# Fitting a minibinder to a MerR family regulator

The surface this binder covers has two main parts. One is the target's N-terminal helix, where tryptophans and a leucine sit among arginines. The other combines a partly nonpolar helical patch with an arginine-bearing strand. The target is a bacterial MerR family transcriptional regulator, and the binder is a helical protein of 92 residues.

Target sequence: MRRLRRAWSSRWSAASSQCCGSSCWARPSSRSSSRSTNLSTRTNARSPQTSFGDIDKPLYTISVAAEILETHPRTLMLYEDAQLLEPHRTATNRRRYSPRDIVKVQVIQNLTREKGVTLAGVRHILSLFEVMKRHRVEPPAELREVFDRYAQII

Starting binder: PSEEELEDAYEDLLEEAYRRHGAEAFLTPEGNRLFFRYLIEVFEELIRSGDPSWRDIMIFVLEQFDDDELEQFFDIVMSYPLVREALHEILQ

Predicted structure:
């Protein structure tokens, strides 16, 4: 709330200056491009790889899953639309993500962000990883770390 | 409204956005602008509905944005008087 008020006050003040009807002087840009280091941010990202219980247990709401993964709820829904993710649906049709889902998204994030793979390409690579695991074939060296991560949940 | 109800409202908002525009529309560099315009449209509907929880919903959704997204959203919202005045009332 305080963060929202600060950002709004800055933007509102700039807009009001433009609309006051006095001749426009070269106004200084009062943009506080503060680094996005939110001092009150508690990024207590909880590891989803607990050894407790069933890795398929639908534990996380979309907002909690997005926080753990350091992403946005809209990205998780995009992965679902791309058929890369199928979270559990409650009786009221609400999404619940399991620890398995969290790890799968971490793999997708590695392939897209670090390997430059498209979402369509991710689907194919994950299918190949499943074949490689089944037949005990080693992946290319550059994919070994992400393959090992994915193999833990297949 | 409880936190669970706010999360449910946010999920519904996102699902409707993807249903209306297609998820691929949000993959472009302009995807955030498309989402912000849709969000303004939803906020207008909420305010007009008279649902007393619209203040809490708007605050919850905006708290999900990082600082850069919030700056972009507020810049766009200045062109939409209904949401602009509502935010001024909430956030002054």
């Amino acid at each position: 709330m305080r963060r929202l008020r600060r950002a709004w006050s800055s933007r509102w003040s700039a807009a009001s200056s433009q609309c006051c009807g006095s001749s426009c002087w070269a106004r200084p840009s009062s943009r506080s491009s503060s680094r996005s280091t939110n001092l009150s941010t508690r990024t207590n990202a909880r590891s989803p790889q607990t050894s407790f219980g069933d890795i398929d247990k639908p534990l996380y709401t979309i907002s909690v899953a997005a926080e753990i993964l350091e992403t946005h709820p809209r990205t998780l829904m995009l992965y679902e639309d791309a058929q890369l993710l199928e979270p559990h649906r409650t009786a009221t049709n609400r999404r619940r993500y399991s620890p398995r889902d969290i790890v799968k998204v971490q793999v997708i994030q590695n392939l897209t962000r670090e390997k430059g793979v498209t979402l369509a390409g991710v689907r194919h690579i994950l299918s190949l990883f499943e074949v490689m695991k089944r037949h005990r074939v080693e992946p290319p060296a550059e994919l070994r770390e992400v393959f090992d991560r994915y193999a833990q949940i297949i | 409204p409880s936190e669970e109800e706010l999360e449910d409202a946010y999920e519904d908002l996102l699902e409707e956005a993807y249903r209306r525009h297609g998820a691929e529309a949000f993959l472009t560099p302009e995807g955030n602008r498309l989402f912000f315009r849709y969000l303004i449209e939803v906020f207008e509907e909420l305010i007009r509905s008279g649902d007393p929880s619209w203040r809490d919903i708007m605050i919850f959704v905006l708290e999900q944005f990082d600082d850069d997204e919030l700056e972009q959203f507020f810049d766009i919202v200045m062109s939409y008087p209904l949401v602009r005045e509502a935010l001024h009332e909430i956030l002054q």

Nothing here is measured: the structures are predicted, and every statement about binding is inferred from them. Each design is compared with its parent, the best sequence up to that point.

## Helix 1 and the loop beyond it

What does E7F do at the start of helix 1, where the binder's Glu7 only grazes the target's Thr61 and Ser63? Predicted binding is weaker, and the parent stays. The design has no reliable placement on the target, but a plausible reading is that these small hydroxyl side chains suit a carboxylate better than a bulky ring.

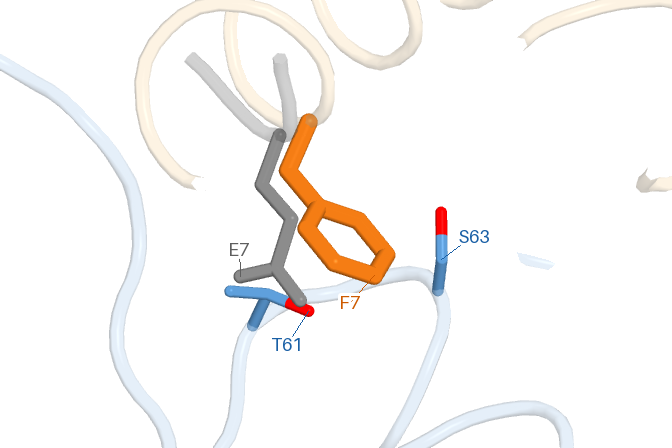
E7F beside the target's Thr61 and Ser63, with the old side chain in gray, the new one in orange and target residues in blue. Only one of the repeated predictions is pictured each time, with dashes for its possible hydrogen bonds; the text follows the consensus of the predictions, so the two can differ.

Is there room for A23V and L27W in the following loop, where Ala23 rests against the target's Asp81 and Leu27 against its Leu78? The prediction is essentially unchanged, so neither is kept. Both new side chains touch Leu78, and Trp27 also reaches the target's Thr75. Some helix 1 contacts disappear, perhaps offsetting the added bulk.

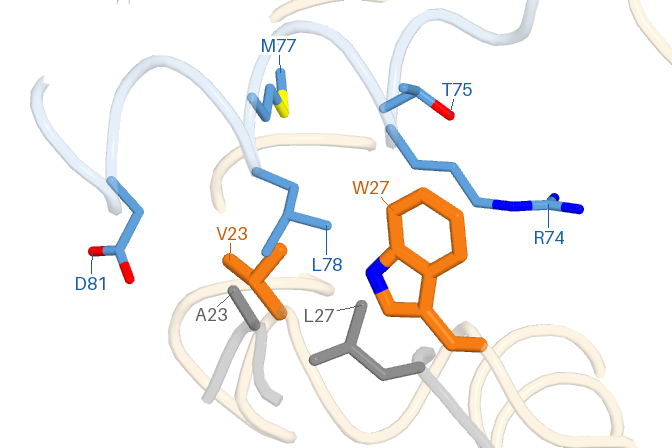
A23V and L27W with the target's Arg74, Thr75, Leu78 and Asp81.

## The arginine strand and the tryptophan pair

How do E15Y and R84V fare together? Glu15 in helix 1 forms a salt bridge with the target's Arg95, while Arg84 in helix 5 lies against its Trp8 and Trp12. The design comes out behind in the prediction and is dropped, with no dependable pose to inspect. Tyrosine cannot form the salt bridge and valine may be too short for the tryptophans, so either could be responsible.

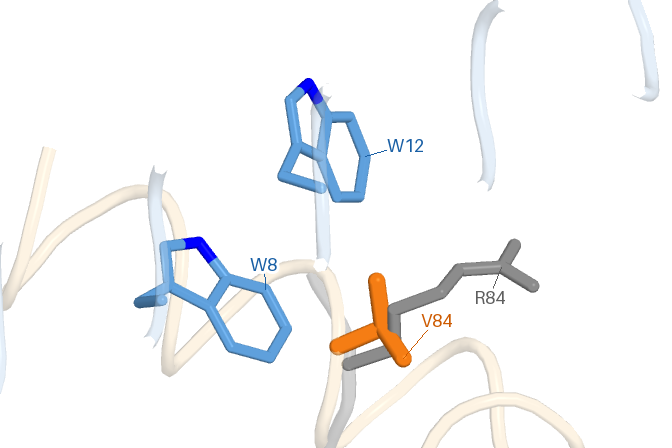
R84V laid onto the parent's pose, near the target's Trp8 and Trp12.

What about R84M alone, at that same contact with the tryptophans? Predicted binding holds level, and the parent is retained. Met84 touches both rings, suggesting that a long, flexible side chain serves here without needing a positive charge.

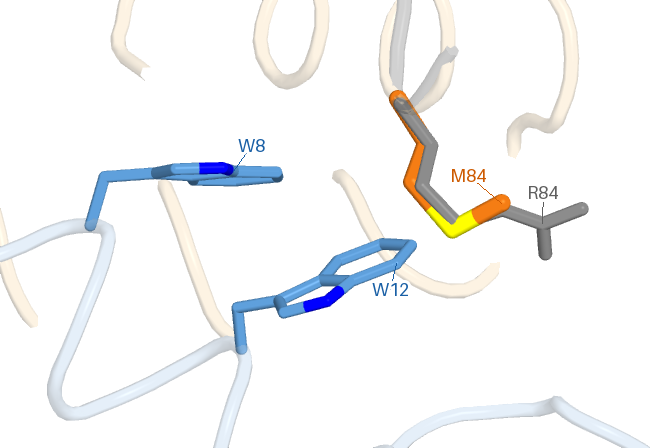
R84M against the target's Trp8 and Trp12.

What happens when E15D shortens the binder's acid facing the target's Arg95? This design comes out ahead in the prediction and becomes the parent. Asp15 keeps the salt bridge. Nearby, the binder's Tyr18 trades a hydrogen bond to the backbone of the target's Arg74 for one to its Asp81, and the binder's Phe26 meets Arg74. The shorter acid may let this region settle differently while preserving the charge pair.

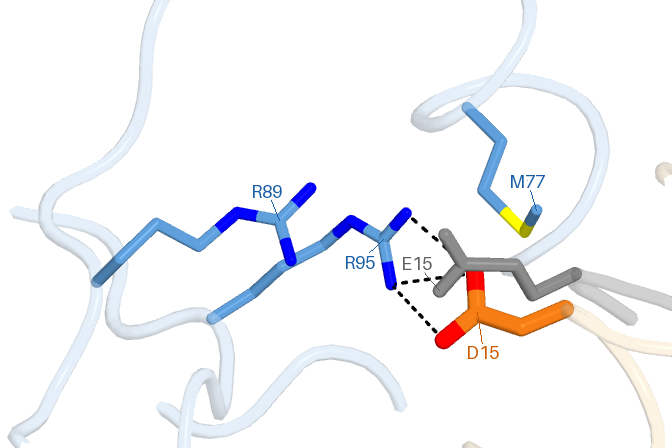
E15D with the target's Met77, Arg89 and Arg95.

## Contacts along helices 1 and 3

Can the interface take L14F and E63D? Leu14 nestles against the target's Pro73 and Met77. Glu63, in helix 3, forms a salt bridge with the target's Arg3, hydrogen bonds to Met1 and Arg3, and touches Leu4. Predicted binding is far weaker, and the pair is discarded. No trustworthy pose emerges. The ring might crowd its site or the shorter acid might fall short of its partners, and this design cannot separate the two.

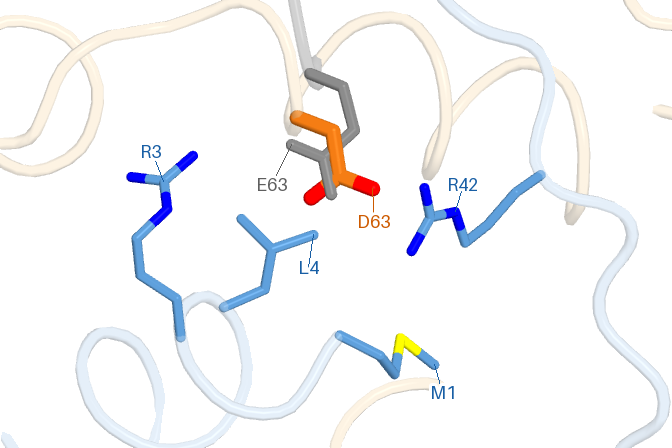
E63D near the target's Met1, Arg3 and Leu4.

What follows from E7M, D8E and Y10L, all in helix 1? In the parent, Glu7 hydrogen bonds to the target's Ser63, Asp8 pairs with its Arg94, and Tyr10 covers its Pro73. The design falls far behind in the prediction and is set aside. Its placement is uncertain, and losing a polar group, lengthening an acid and removing a ring from proline could each contribute.

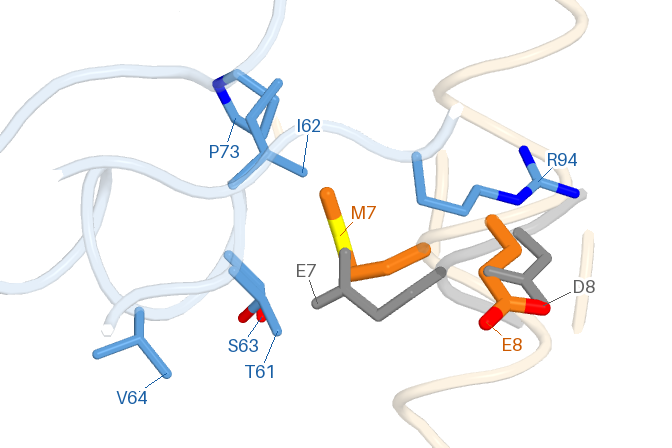
E7M and D8E near the target's Thr61, Ser63 and Arg94.

How does E11D fare? The binder's Glu11 lies along the target's Arg94 and Arg95, forming a salt bridge with Arg95 and a hydrogen bond to its backbone. Predicted binding weakens, so glutamate stays. There is no well-defined pose, but because the charge is unchanged, reach is the likely issue. The same shortening that helps at position 15 hurts one helical turn away.

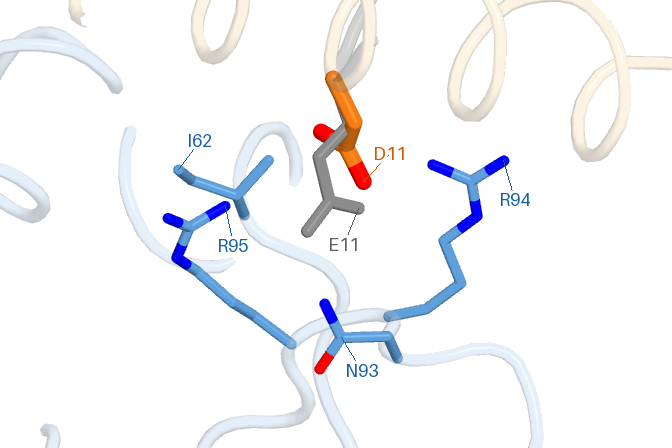
E11D laid onto the parent's pose, with the target's Ile62, Arg94 and Arg95.

## The nonpolar faces

What do L27F and L87V change, given that Leu27 touches the target's Leu78 and Leu87, in helix 5, touches its Trp8? The prediction hardly moves, and neither is adopted. Phe27 spreads over the target's Arg74, Thr75 and Leu78, while Val87 still reaches Trp8. As with tryptophan at position 27, a broader contact brings no evident gain.

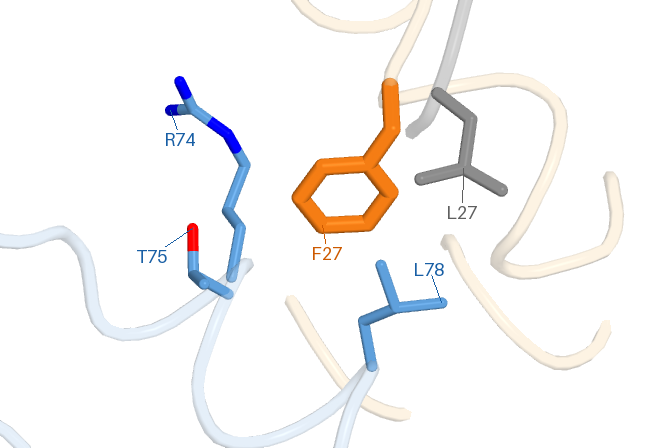
L27F with the target's Arg74, Thr75 and Leu78.

How much do Y18Q and L70I matter? Tyr18 leans on the target's Met77 and hydrogen bonds to its Asp81, and Leu70 in helix 4 meets its Leu4. The design ties with the parent in the prediction and is not carried forward. Gln18 keeps the Met77 contact and Ile70 keeps Leu4. The hydrogen bond to Asp81 is gone, which suggests it is dispensable.

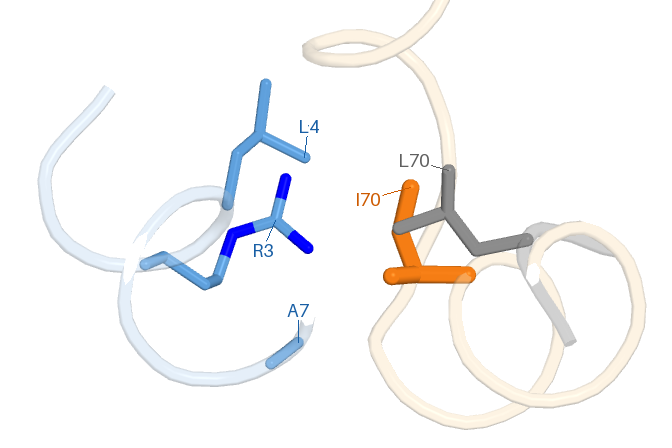
L70I beside the target's Arg3, Leu4 and Ala7.

What is the effect of L91E at the end of helix 5, where Leu91 sits among the target's Met1, Leu4, Arg5 and Trp8? It comes out behind in the prediction, and leucine stays. Glu91 hydrogen bonds to the target's Ser9 and remains against Arg5 and Trp8, but loses Met1 and Leu4. Even with an arginine close by, a charged group probably cannot make up for that nonpolar contact.

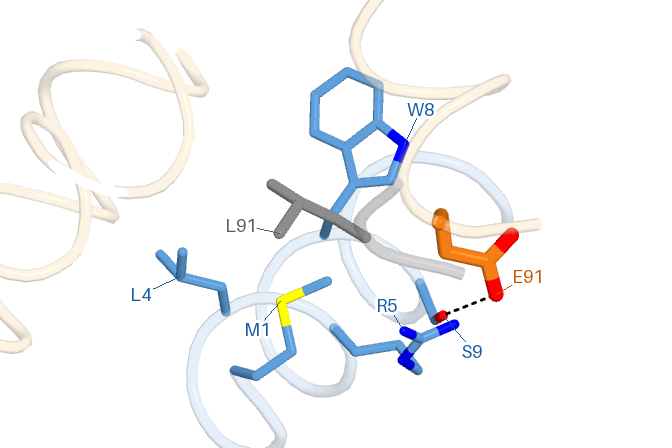
L91E with the target's Met1, Leu4, Arg5, Trp8 and Ser9.

What if L91F goes into that same site, together with R84M against the target's Trp8 and Trp12? Predicted binding is stronger, and both pass into the new parent. Phe91 keeps all of leucine's partners and adds a backbone hydrogen bond to the target's Arg5, while Met84 stays on the tryptophans. R84M alone makes little difference in an earlier parent, so a better fit by the ring is a reasonable guess, though L91F is not tested alone.

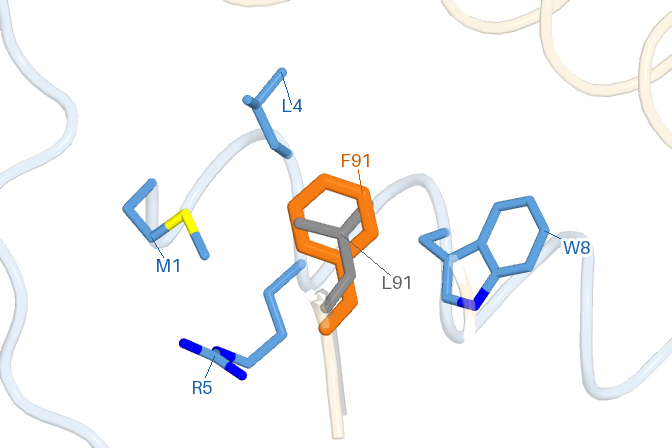
L91F among the target's Met1, Leu4, Arg5 and Trp8, with the old binder laid onto the new pose.

Where do F65M and L87M lead? Phe65, in the loop after helix 3, hydrogen bonds through its backbone to the target's Arg3, and Leu87 borders its Trp8. The pair comes out ahead in the prediction and is carried forward. Both contacts persist, and the binder's Glu69 now touches the target's His72. Flexible methionines might ease the packing, but the contacts do not reveal which replacement matters.

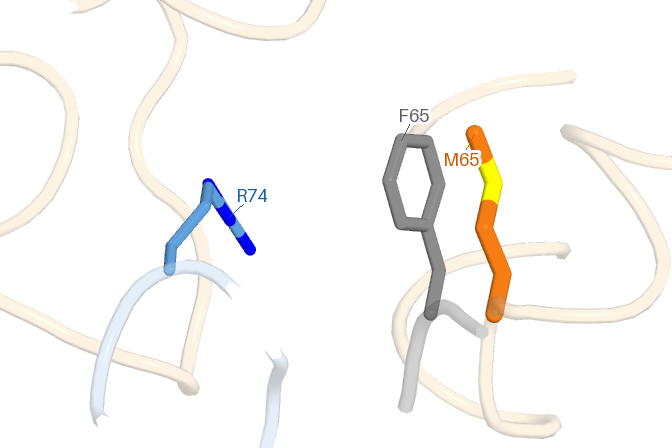
F65M with the target's Arg74.

## Around the rim of the interface

How does the binder respond to E7N, Y10F and A23I? Glu7 touches the target's Thr61 and hydrogen bonds to its Ser63, Tyr10 rests on its Pro73, and Ala23 just brushes its Leu78. Predicted binding is much weaker, and the parent stands. Yet Asn7 hydrogen bonds to both hydroxyl-bearing residues, Phe10 stays on Pro73, and Ile23 meets the target's Leu78 and Asp81. These contacts do not explain the drop. Every replacement tried at position 7 removes a negative charge, which may matter against such an arginine-rich target.

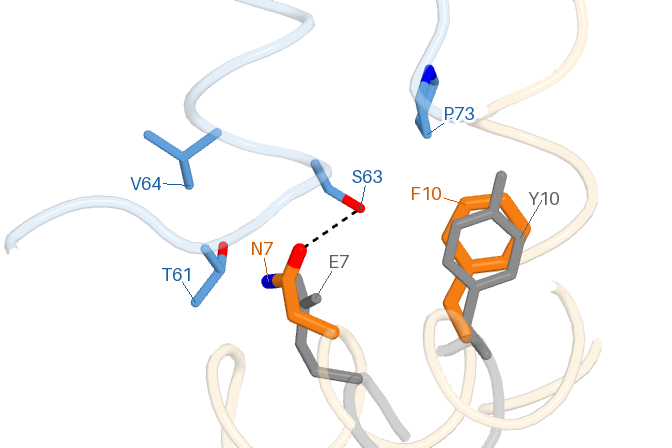
E7N and Y10F with the target's Thr61, Ser63 and Pro73.

What comes of D75Q, M78L and M84I? Asp75 in helix 4 forms a salt bridge with the target's Arg11, and the binder's Met78 and Met84 both lie against Trp8 and Trp12, with Met78 also touching Arg11. The prediction shows no clear difference, so the parent remains. Gln75 hydrogen bonds to Arg11, the new nonpolar side chains keep their predecessors' partners, and position 78 also reaches the target's Ala15. This face seems to accept several similar chemistries.

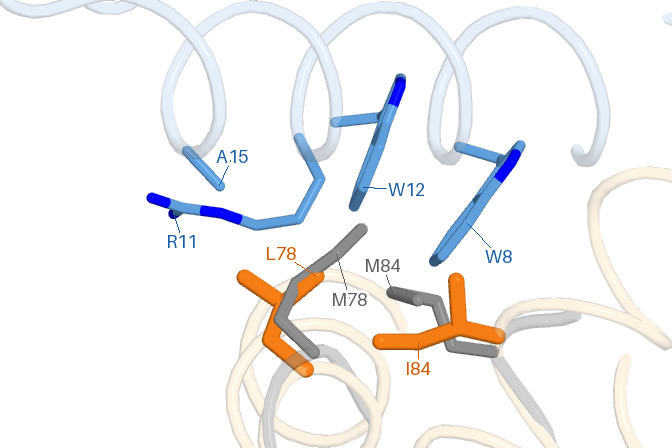
M78L and M84I by the target's Trp8, Arg11, Trp12 and Ala15, with the old binder laid onto the new pose.

What about L46M, E71A and E85D? Leu46 in helix 2 and Glu85 in helix 5 have no lasting contact with the target, and Glu71 in helix 4 only skims its Arg31 and Ser33. Predicted binding is stronger, and all three are kept. Met46 and Ala71 make no consistent contact, while Asp85 grazes the target's Trp25. Elsewhere, the binder's Asp8 regains a backbone hydrogen bond to the target's Arg94, and Glu69 loses a salt bridge with its Arg74. Any benefit is probably indirect and cannot be assigned to one replacement.

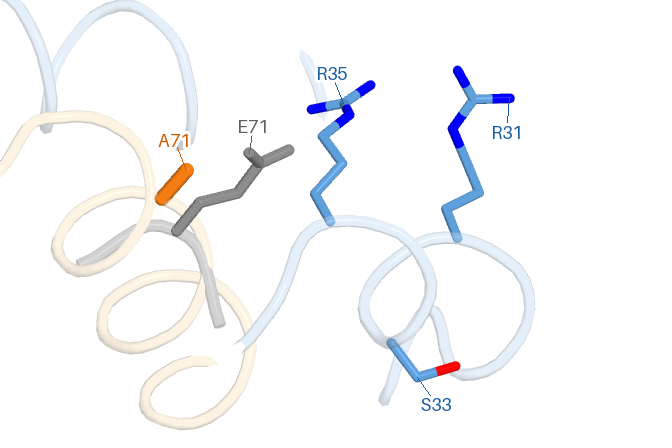
E71A near the target's Arg31, Ser33 and Arg35.

## The whole interface

This last design is the best overall. It carries E15D, L46M, F65M, E71A, R84M, E85D, L87M and L91F, and its predicted binding is far stronger than that of the starting binder, with a well-defined modelled interface.

Final binder: PSEEELEDAYEDLLDEAYRRHGAEAFLTPEGNRLFFRYLIEVFEEMIRSGDPSWRDIMIFVLEQMDDDELAQFFDIVMSYPLVMDAMHEIFQ

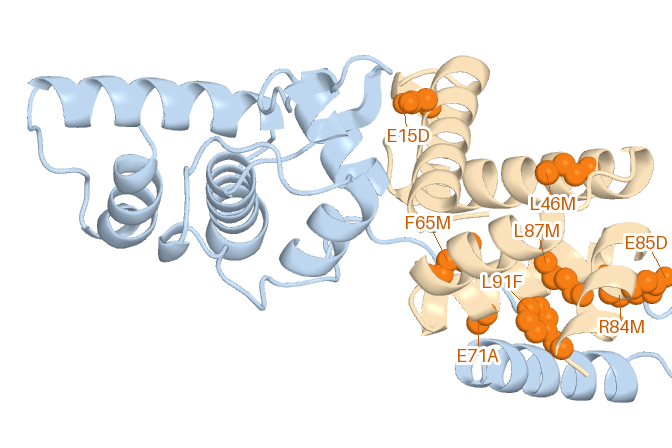
The final complex, with the target in pale blue, the binder in pale orange and the side chains that differ from the start as orange spheres.

The predictions favor nonpolar cover for the target's N-terminal helix. The binder's Phe74, Val77, Met78, Met84, Met87 and Phe91 gather around Trp8, while Leu62, Leu70 and Phe91 meet Leu4. Positions 78, 84 and 87 appear to tolerate some variety, whereas position 91 does well with leucine or phenylalanine and worse with glutamate.

They also favor acids of the appropriate length facing the target's arginines: Asp8 and Asp12 at Arg94, Glu63 and Asp67 at Arg3, and, most clearly, a long Glu11 and a short Asp15 at Arg95. Glu7, Tyr10 and Leu14 cover the target's Thr61, Ser63, Pro73 and Met77, and are best left alone, as is Glu63, although the evidence for most of these comes from combined replacements. Extra bulk in the loop at positions 23 and 27 offers no predicted advantage. Above all, the predictions argue against shortening Glu11, putting a ring at position 7 or placing an acid at position 91.